The target was a bacterial polymerase beta nucleotidyltransferase domain-containing protein.

Target sequence: MKYGLKSIHISKINKVFSEYSQIQKVVLYGSRAKGNFKNGSDIDLTMYGENLELGLLFKIENKLDDLLLAYTIDLSIFNNIDNKSLIEHINRVGICFYTKKRE

Starting nanobody, numbered sequentially along the chain: DVQLVESGGGLVQAGGSLRLSCAASGFTSSSYIEYWGRQAPGKGREWVSGILWNGNDIAYASSVKGRFTISRDNAKNTLYLQMNNLKPEDTALYYCARKEYGIGTKTYWGQGTQVTVSS

Predicted starting complex, target first:
Amino acid sequence: MKYGLKSIHISKINKVFSEYSQIQKVVLYGSRAKGNFKNGSDIDLTMYGENLELGLLFKIENKLDDLLLAYTIDLSIFNNIDNKSLIEHINRVGICFYTKKRE
Amino acid sequence: DVQLVESGGGLVQAGGSLRLSCAASGFTSSSYIEYWGRQAPGKGREWVSGILWNGNDIAYASSVKGRFTISRDNAKNTLYLQMNNLKPEDTALYYCARKEYGIGTKTYWGQGTQVTVSS
């Protein structure tokens, strides 16, 4: 168990991210990153990368929904966030959830 | 109290046009995505079009690109979907949604408005 998530569920989620080369990394934040989550807590994720477009976000959300996991995944593109308190939170507590492998 | 209320659905002949509206109220976030989705009978939900709060990024599903136009009137806090050249396969319950960015990012949904396209 990592962040209150089963390893198999983390692997399924990261497999979706690995299908999109535009994603350089994904950061977990919120209660699961702080360690004060409850069993029903959302999985708060934000994607980093250049030229991440809104259409990509929707495609990835569809793929994650198709996994039929019992979690709510809140996905965003970090560069589109202009809420200062959220940016500070992500920078303070964020944990790398997925990193693109490079050759 | 946050609320999303859709309107503008109805019955239309193939090749026709409709304009959907989604009035938003009670929201306080300045950082959000608004989008249209649809669900045909016996099908899963399908995203249709989305717009970033500042208008700098707009997306369309391939099935509607070139026929549908998303727009927003910030003064009225209202999201629009102009649907042209409608086809029978566009028949669905159309709903608006708003993803608000914050600690504990949350998505809000409207009740939907029915669009029926006759051949």

All structures and outcomes here were computed, not measured.

The first round made Ser30Lys in the binder's CDR1, where the serine only grazed target Asp82. With this edit, the binder was expected to bind about as tightly as before. The lysine found no lasting partner, and binder Ile103 lost contact with target His89. Position 30 seemed peripheral, and the starting design remained the current lead.

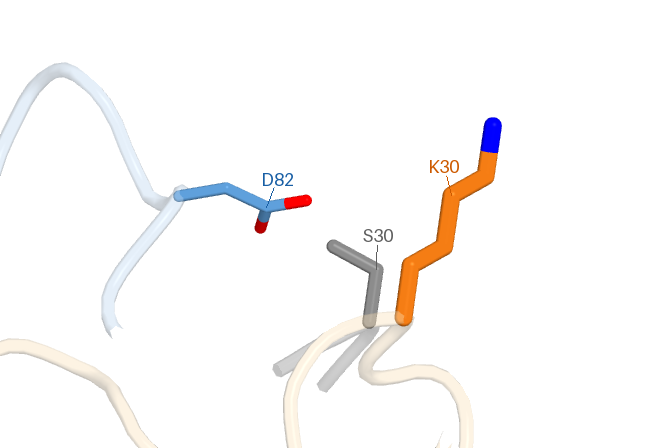
Ser30Lys beside target Asp82, with the old side chain in gray, the new one in orange and target residues in blue. These views use one predicted model apiece and draw its polar contacts as dashes; the text counts only contacts that most of the models share.

Round 2 tried Trp53Phe in CDR2, where the tryptophan rested against target Asp82. In predicted binding, the result was on par with the current lead, and it was not kept. Phenylalanine made the same contact, suggesting that the larger ring added little.

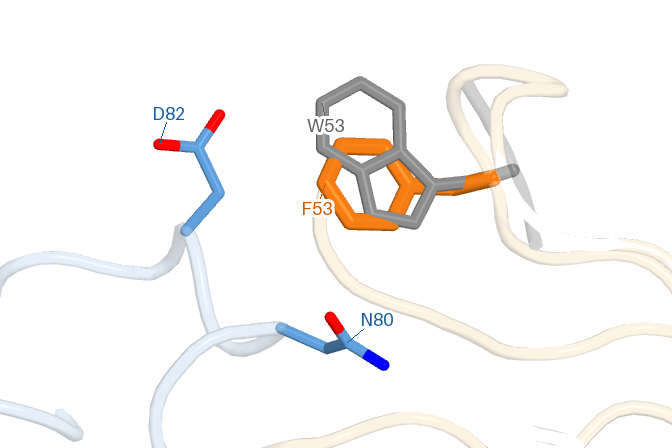
Trp53Phe with target Asn80 and Asp82.

Round 3 replaced the same tryptophan against target Asp82 through Trp53His. The computed verdict was favorable, and this became the current lead. Histidine kept the packing and added a hydrogen bond to Asp82. A small polar ring probably suited the carboxylate better than a mostly hydrophobic one.

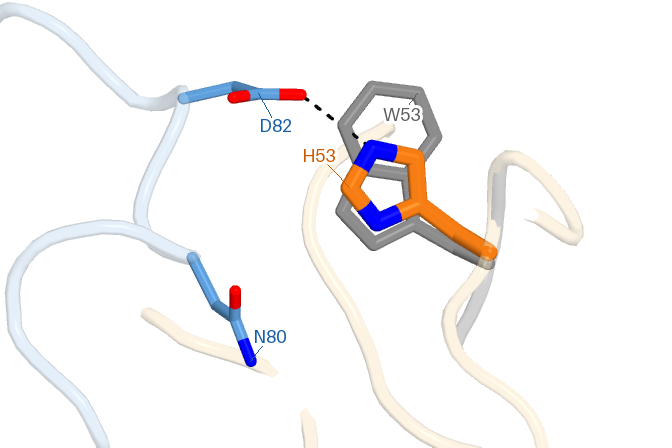
Trp53His with target Asn80 and Asp82.

Round 4 made Gly102Ile in CDR3, where the glycine lightly brushed target Tyr29 and Leu86. The prediction was an improvement, and the edit was carried forward. Isoleucine itself only skimmed target Asn83 and Leu86, but binder Ser31 gained a hydrogen bond to target Asp82, while binder Ile33 and Ile103 reached target Phe58 and Ser85, respectively. The benefit may have been indirect, since replacing glycine restricts a loop's flexibility.

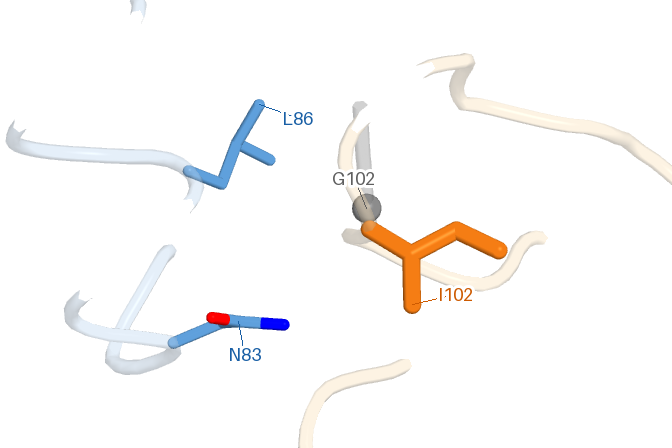
Gly102Ile with target Asn83 and Leu86.

In round 5, Ile103Val shortened a side chain lying against target Ser85, Leu86 and His89. Binding was expected to hold, and the current lead stayed. Valine kept Ser85 and Leu86 but fell short of His89, so that contact appeared dispensable.

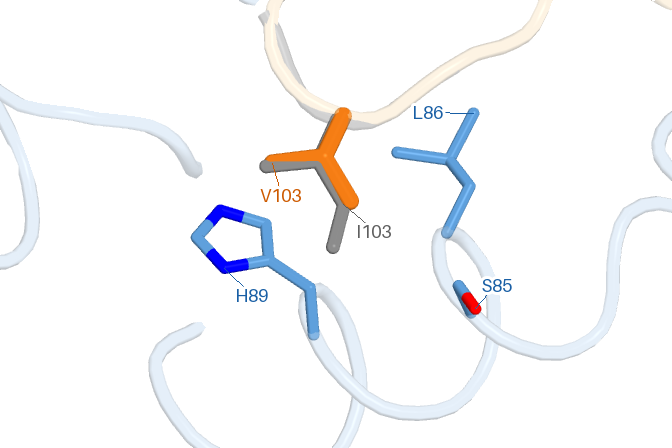
Ile103Val with target Ser85, Leu86 and His89.

Round 6 tested Tyr101Met in CDR3. The tyrosine packed against target Ser76 and Ile81, and its backbone hydrogen-bonded to target Asn83. So edited, the binder was predicted to bind about as strongly, and the edit was not kept. Methionine preserved the backbone bond and leaned on target Asn80 instead. The aromatic ring was apparently not essential.

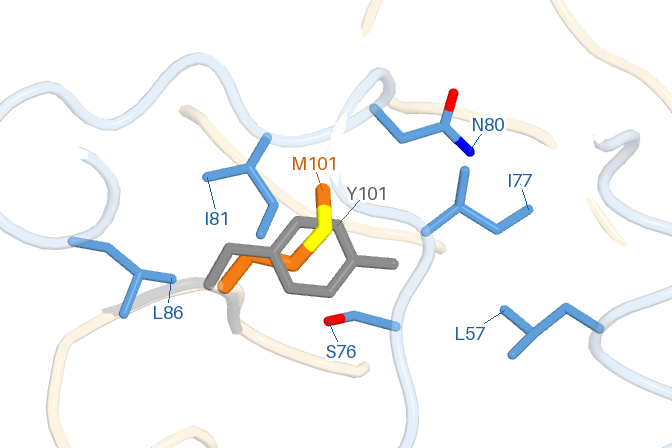
Tyr101Met among target residues including Ser76, Asn80 and Ile81.

Round 7 made Ala59Met in CDR2, where the alanine sat against Leu54 and Phe58 on a target helix. With this edit, the binder was expected to bind far less tightly, so alanine stayed. Methionine touched target Glu53 and Leu54 but not Phe58, and binder Ser31 lost its packing and backbone bond with target Asp82. There was probably little room beyond a methyl group, forcing the binder to shift.

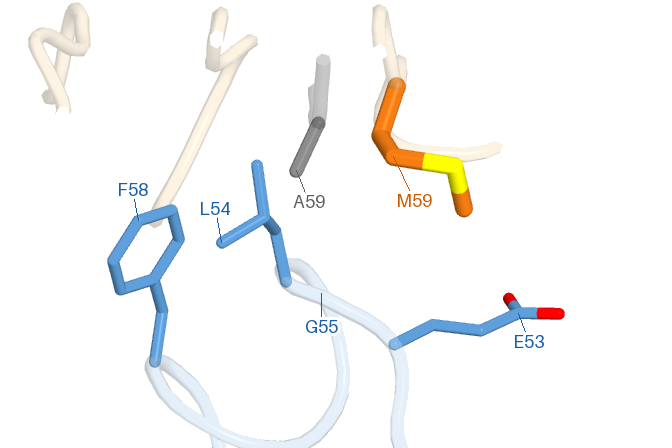
Ala59Met with target Glu53, Leu54, Gly55 and Phe58.

Round 8 combined Ile102Thr/Thr105Ser in CDR3. The isoleucine had grazed target Asn83 and Leu86, and Thr105 had hydrogen-bonded to target Tyr29. The pair was modelled as level with the current lead and was not adopted. Thr102 kept the same light contacts, Ser105 lost the Tyr29 bond, and binder Asp57 gained one to target Asn80. Both edits may have been mild, or their effects may have cancelled.

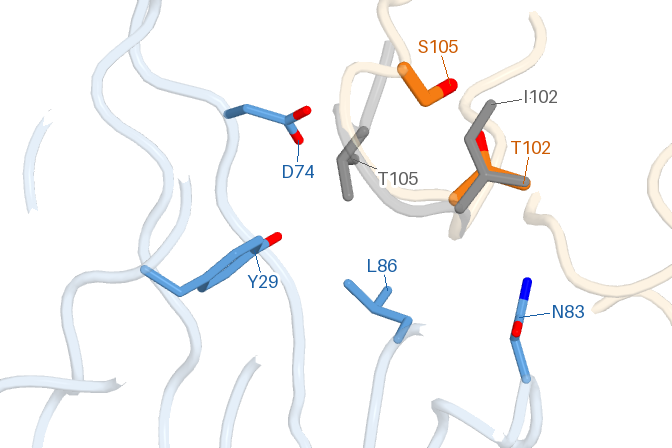
Ile102Thr/Thr105Ser with target Tyr29, Asp74, Asn83 and Leu86.

In round 9, Lys99Glu reversed the charge of a CDR3 residue that formed a salt bridge with target Glu61 and a hydrogen bond to the backbone of target Leu75. The computed verdict was unfavorable, and lysine was retained. Glutamate made neither bond and sat close to target Glu61 and Asp74, likely turning attraction into repulsion.

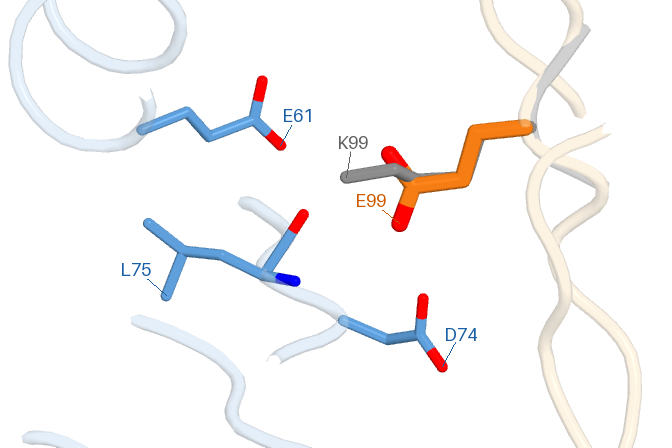
Lys99Glu with target Glu61, Asp74 and Leu75.

Round 10 tried Asp57Val in CDR2. The aspartate lay against target Glu53 and Leu54 and hydrogen-bonded to the Leu54 backbone. The prediction was a setback, and the edit was dropped. Valine kept only the packing with Leu54, and binder Ala59 parted from target Phe58. A side chain unable to accept a hydrogen bond probably anchored CDR2 less well at the start of the target helix.

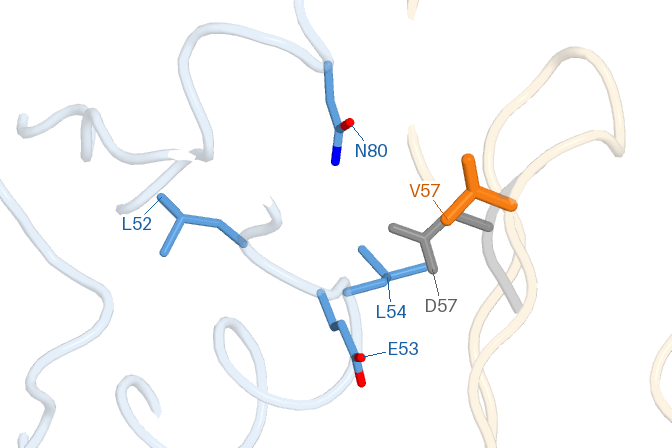
Asp57Val with target Leu52, Glu53, Leu54 and Asn80.

Round 11 made Thr105Ala, removing the hydroxyl that bonded to target Tyr29. Binding was expected to stay level, leaving the current lead unchanged. Alanine only brushed target Asp42 and Asp74. As with serine in round 8, the Tyr29 bond seemed to be worth little.

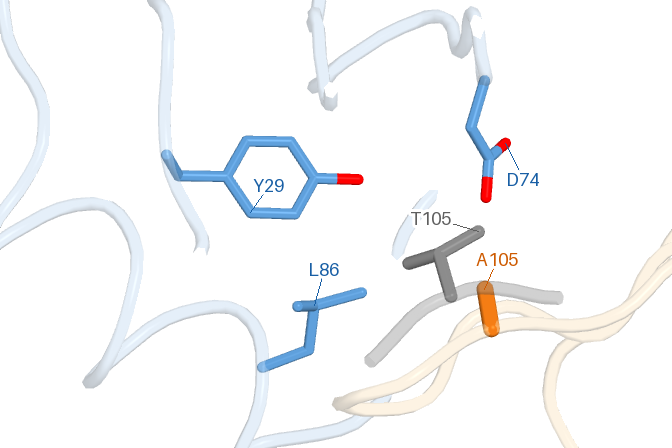
Thr105Ala with target Tyr29, Asp74 and Leu86.

Round 12 paired His53Arg/Tyr101Leu. The histidine had hydrogen-bonded to target Asp82, and the tyrosine had contacted target Ser76, Ile81 and Asn83. This binder was predicted to bind about as strongly as the current lead and did not replace it. Arginine had no stable partner, leucine rested on target Asn80, and binder Ser31 lost several contacts. Binder Asn54 picked up a hydrogen bond to target Asp82, which may have compensated for the histidine's.

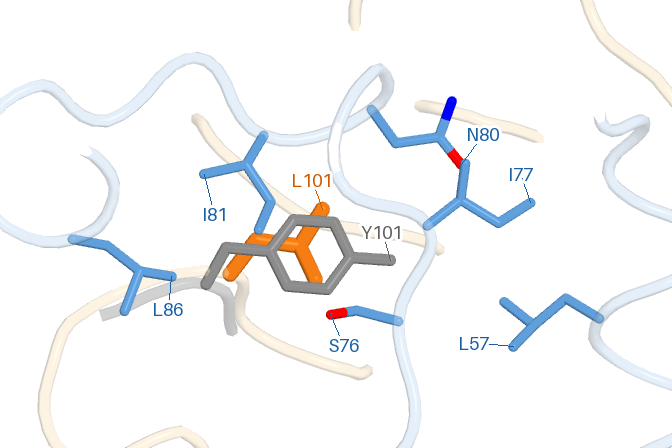
Tyr101Leu among target residues including Ser76, Asn80 and Ile81.

Round 13 tested Tyr101Pro/Thr105Ile, replacing the ring against target Ser76 and Ile81 and the hydroxyl bonded to target Tyr29. With these edits, the binder was expected to bind far less tightly, and neither was kept. Proline contacted target Asn83, retaining the backbone bond, and isoleucine met target Leu86. In the binder's CDR1, Ser31 let go of target Asp82 while Tyr32 engaged target Ser76, Ile77 and Asn80. Proline may have reshaped CDR3, though its effect could not be separated from that of Ile105.

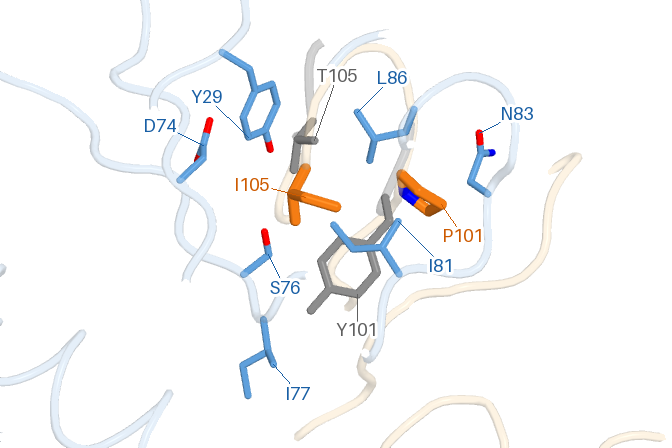
Tyr101Pro/Thr105Ile among target residues including Tyr29, Ser76, Asn83 and Leu86.

Round 14 made Tyr101Arg alone, again replacing the ring against target Ser76 and Ile81. In predicted binding it was far inferior to the current lead and was discarded. Arginine lay along target Asn80 and Ile81 and bonded to the Asn80 backbone. Binder Lys99 traded its bond to target Leu75 for a salt bridge with target Asp74, and binder Ser31 lost its bond to the target Asp82 backbone. The new polar contacts perhaps failed to repay the cost of partly burying a charge where neutral methionine had been tolerated.

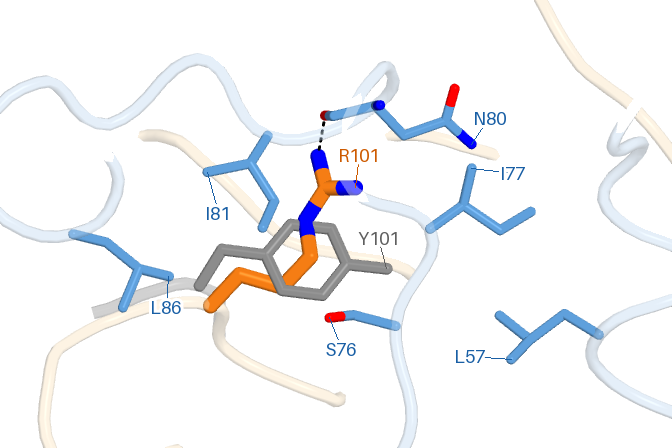
Tyr101Arg among target residues including Leu57, Asn80 and Ile81.

Round 15 combined Ala59Leu/Tyr101His, changing the alanine against target Leu54 and Phe58 and the tyrosine against target Ser76 and Ile81. The computed verdict was strongly unfavorable, and the current lead stood. The binder adopted a different pose, with Leu59 on target Phe58 and Asn62, and His101 touching target Leu54 and hydrogen-bonding to target Asn80. Crowding at position 59 would fit round 7, but either edit could have driven the move.

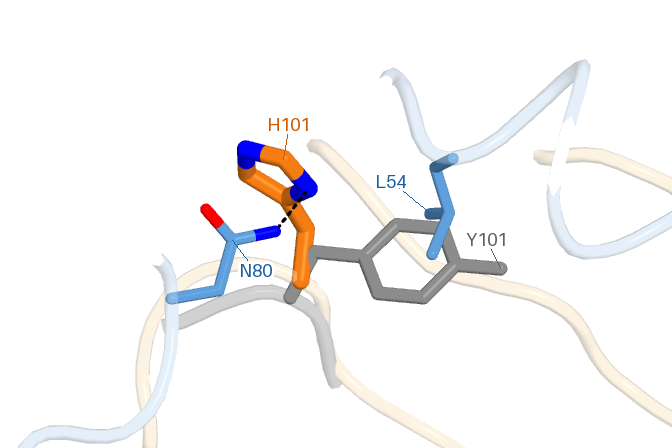
Tyr101His with target Leu54 and Asn80, the old binder overlaid on the new pose.

In round 16, Asp57Leu replaced the aspartate that touched target Glu53 and bonded to the target Leu54 backbone. The prediction was a setback, so aspartate stayed. Leucine only skimmed target Leu54 and Asn80, and binder Ser31 lost contacts with target Asp82 and Asn83. As with valine, the missing hydrogen bond to Leu54 was a likely cause.

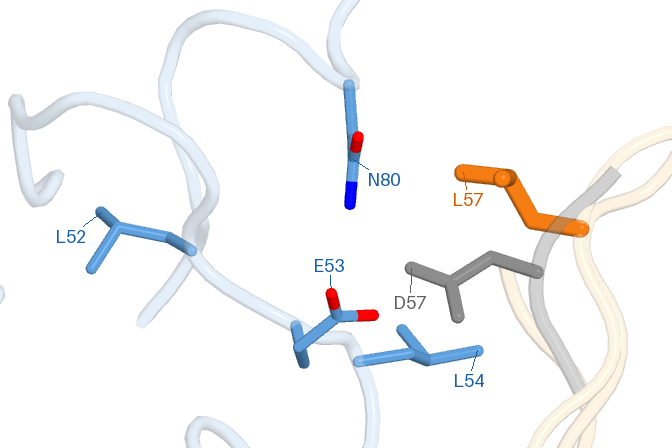
Asp57Leu with target Leu52, Glu53, Leu54 and Asn80.

Round 17 tried Ser31Asn/Leu52Asn. The serine had packed against target Asp82 and Asn83 and bonded to both the backbone and side chain of Asp82, while the CDR2 leucine had rested on target Asn80. Binding was expected to fall, and the pair was dropped. Asn31 still bonded to Asp82 but moved its backbone bond to Asn80, and Asn52 merely grazed target Leu54. Binder His53 and Asp57 lost their hydrogen bonds to target Asp82 and Leu54, respectively. This loosening of CDR2 plausibly explained the result, whichever edit caused it.

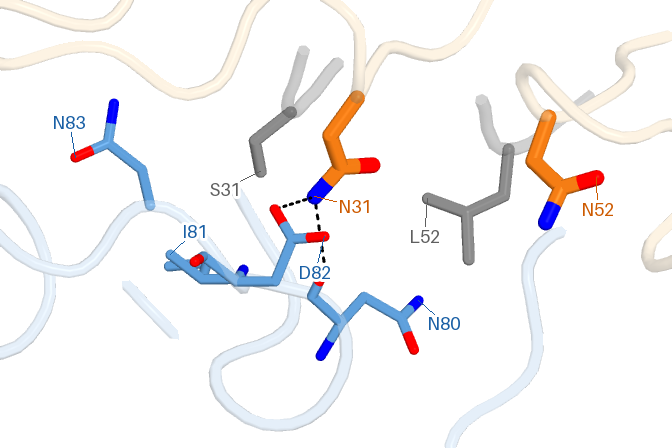
Ser31Asn/Leu52Asn with target Asn80, Ile81, Asp82 and Asn83.

Round 18 made Ser30Thr/Ile102Gly. The serine had lightly touched target Asp82, and the isoleucine target Asn83 and Leu86. So edited, the binder was predicted to bind less strongly, and the current lead was retained. Both new residues made only glancing contact, but binder Ile33 and Ala59 came away from target Phe58. Since round 4 had isolated the opposite change at position 102, the return to glycine was the likelier cause.

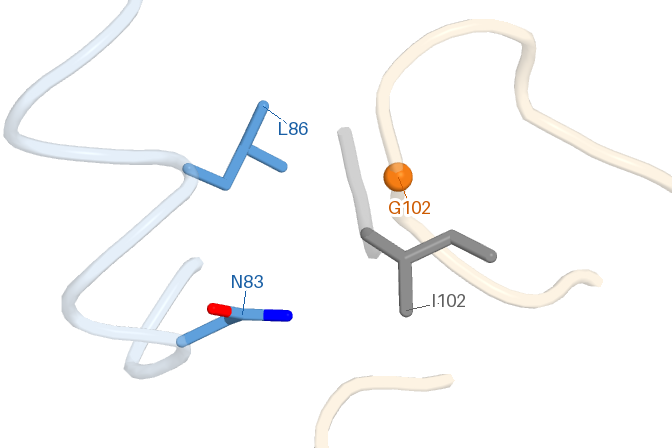
Ile102Gly with target Asn83 and Leu86.

Round 19 tested Ser29Thr/Tyr101Leu. The CDR1 serine had grazed target Asn83, while the tyrosine had packed against target Ser76 and Ile81 and bonded through its backbone to Asn83. With these edits, the binder was expected to bind more tightly, and it became the current lead. Thr29 had no persistent target contact, and Leu101 only brushed target Ser76, Asn80, Asn83 and Leu86. Binder Trp47 and Thr105 gained packing against target Gly55 and Asp74, respectively, while binder Ser31 lost several contacts. These changes did not clearly explain the gain, and neither edit was tested alone.

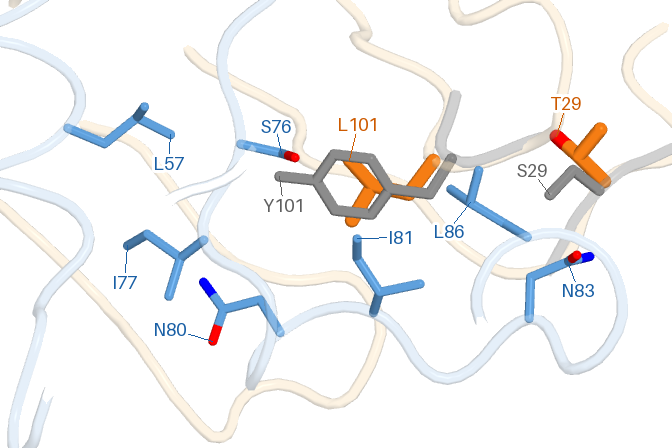
Ser29Thr/Tyr101Leu among target residues including Ser76, Asn80, Asn83 and Leu86.

The best design overall carried Ser29Thr/Trp53His/Tyr101Leu/Gly102Ile. It was predicted to bind far better than the starting nanobody, and its interface was modelled with confidence.

Final sequence: DVQLVESGGGLVQAGGSLRLSCAASGFTTSSYIEYWGRQAPGKGREWVSGILHNGNDIAYASSVKGRFTISRDNAKNTLYLQMNNLKPEDTALYYCARKELIIGTKTYWGQGTQVTVSS

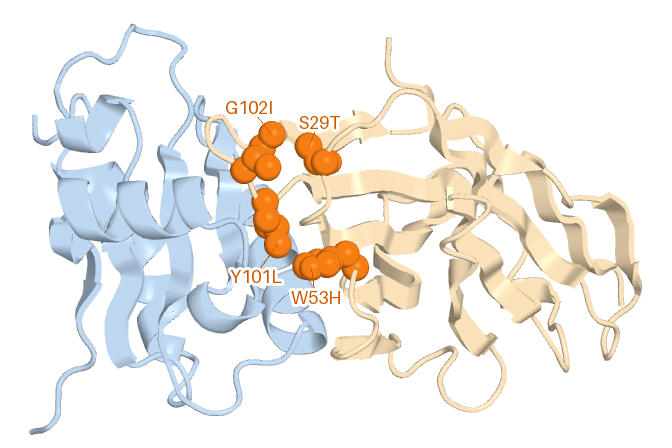
The whole final complex, with the target in pale blue, the binder in pale orange and side chains that differ from the start as orange spheres.

Taken together, the predictions favored a binder with well-placed polar anchors: a positive Lys99 facing target Glu61, Asp57 accepting a hydrogen bond from the target Leu54 backbone, and Ser31 and His53 hydrogen-bonding to target Asp82. Hydrophobic packing surrounded these. Binder Ile33, Tyr35 and framework Trp47, none of them edited, joined a small Ala59 over target Leu54 and Phe58, while isoleucine or valine at binder position 103 covered target Ser85 and Leu86. In CDR3, the predictions also favored isoleucine over glycine at 102 and an uncharged, largely hydrophobic side chain at 101, such as tyrosine, methionine or leucine. Binder position 30 tolerated lysine, and 105 tolerated smaller residues.

The changes to avoid, by these predictions, were bulk at binder position 59, a negative charge at 99, a hydrophobic residue at 57 and arginine at 101. Proline or histidine at 101, isoleucine at 105 and asparagine at 31 or 52 were also suspect, though each was seen only as part of a pair.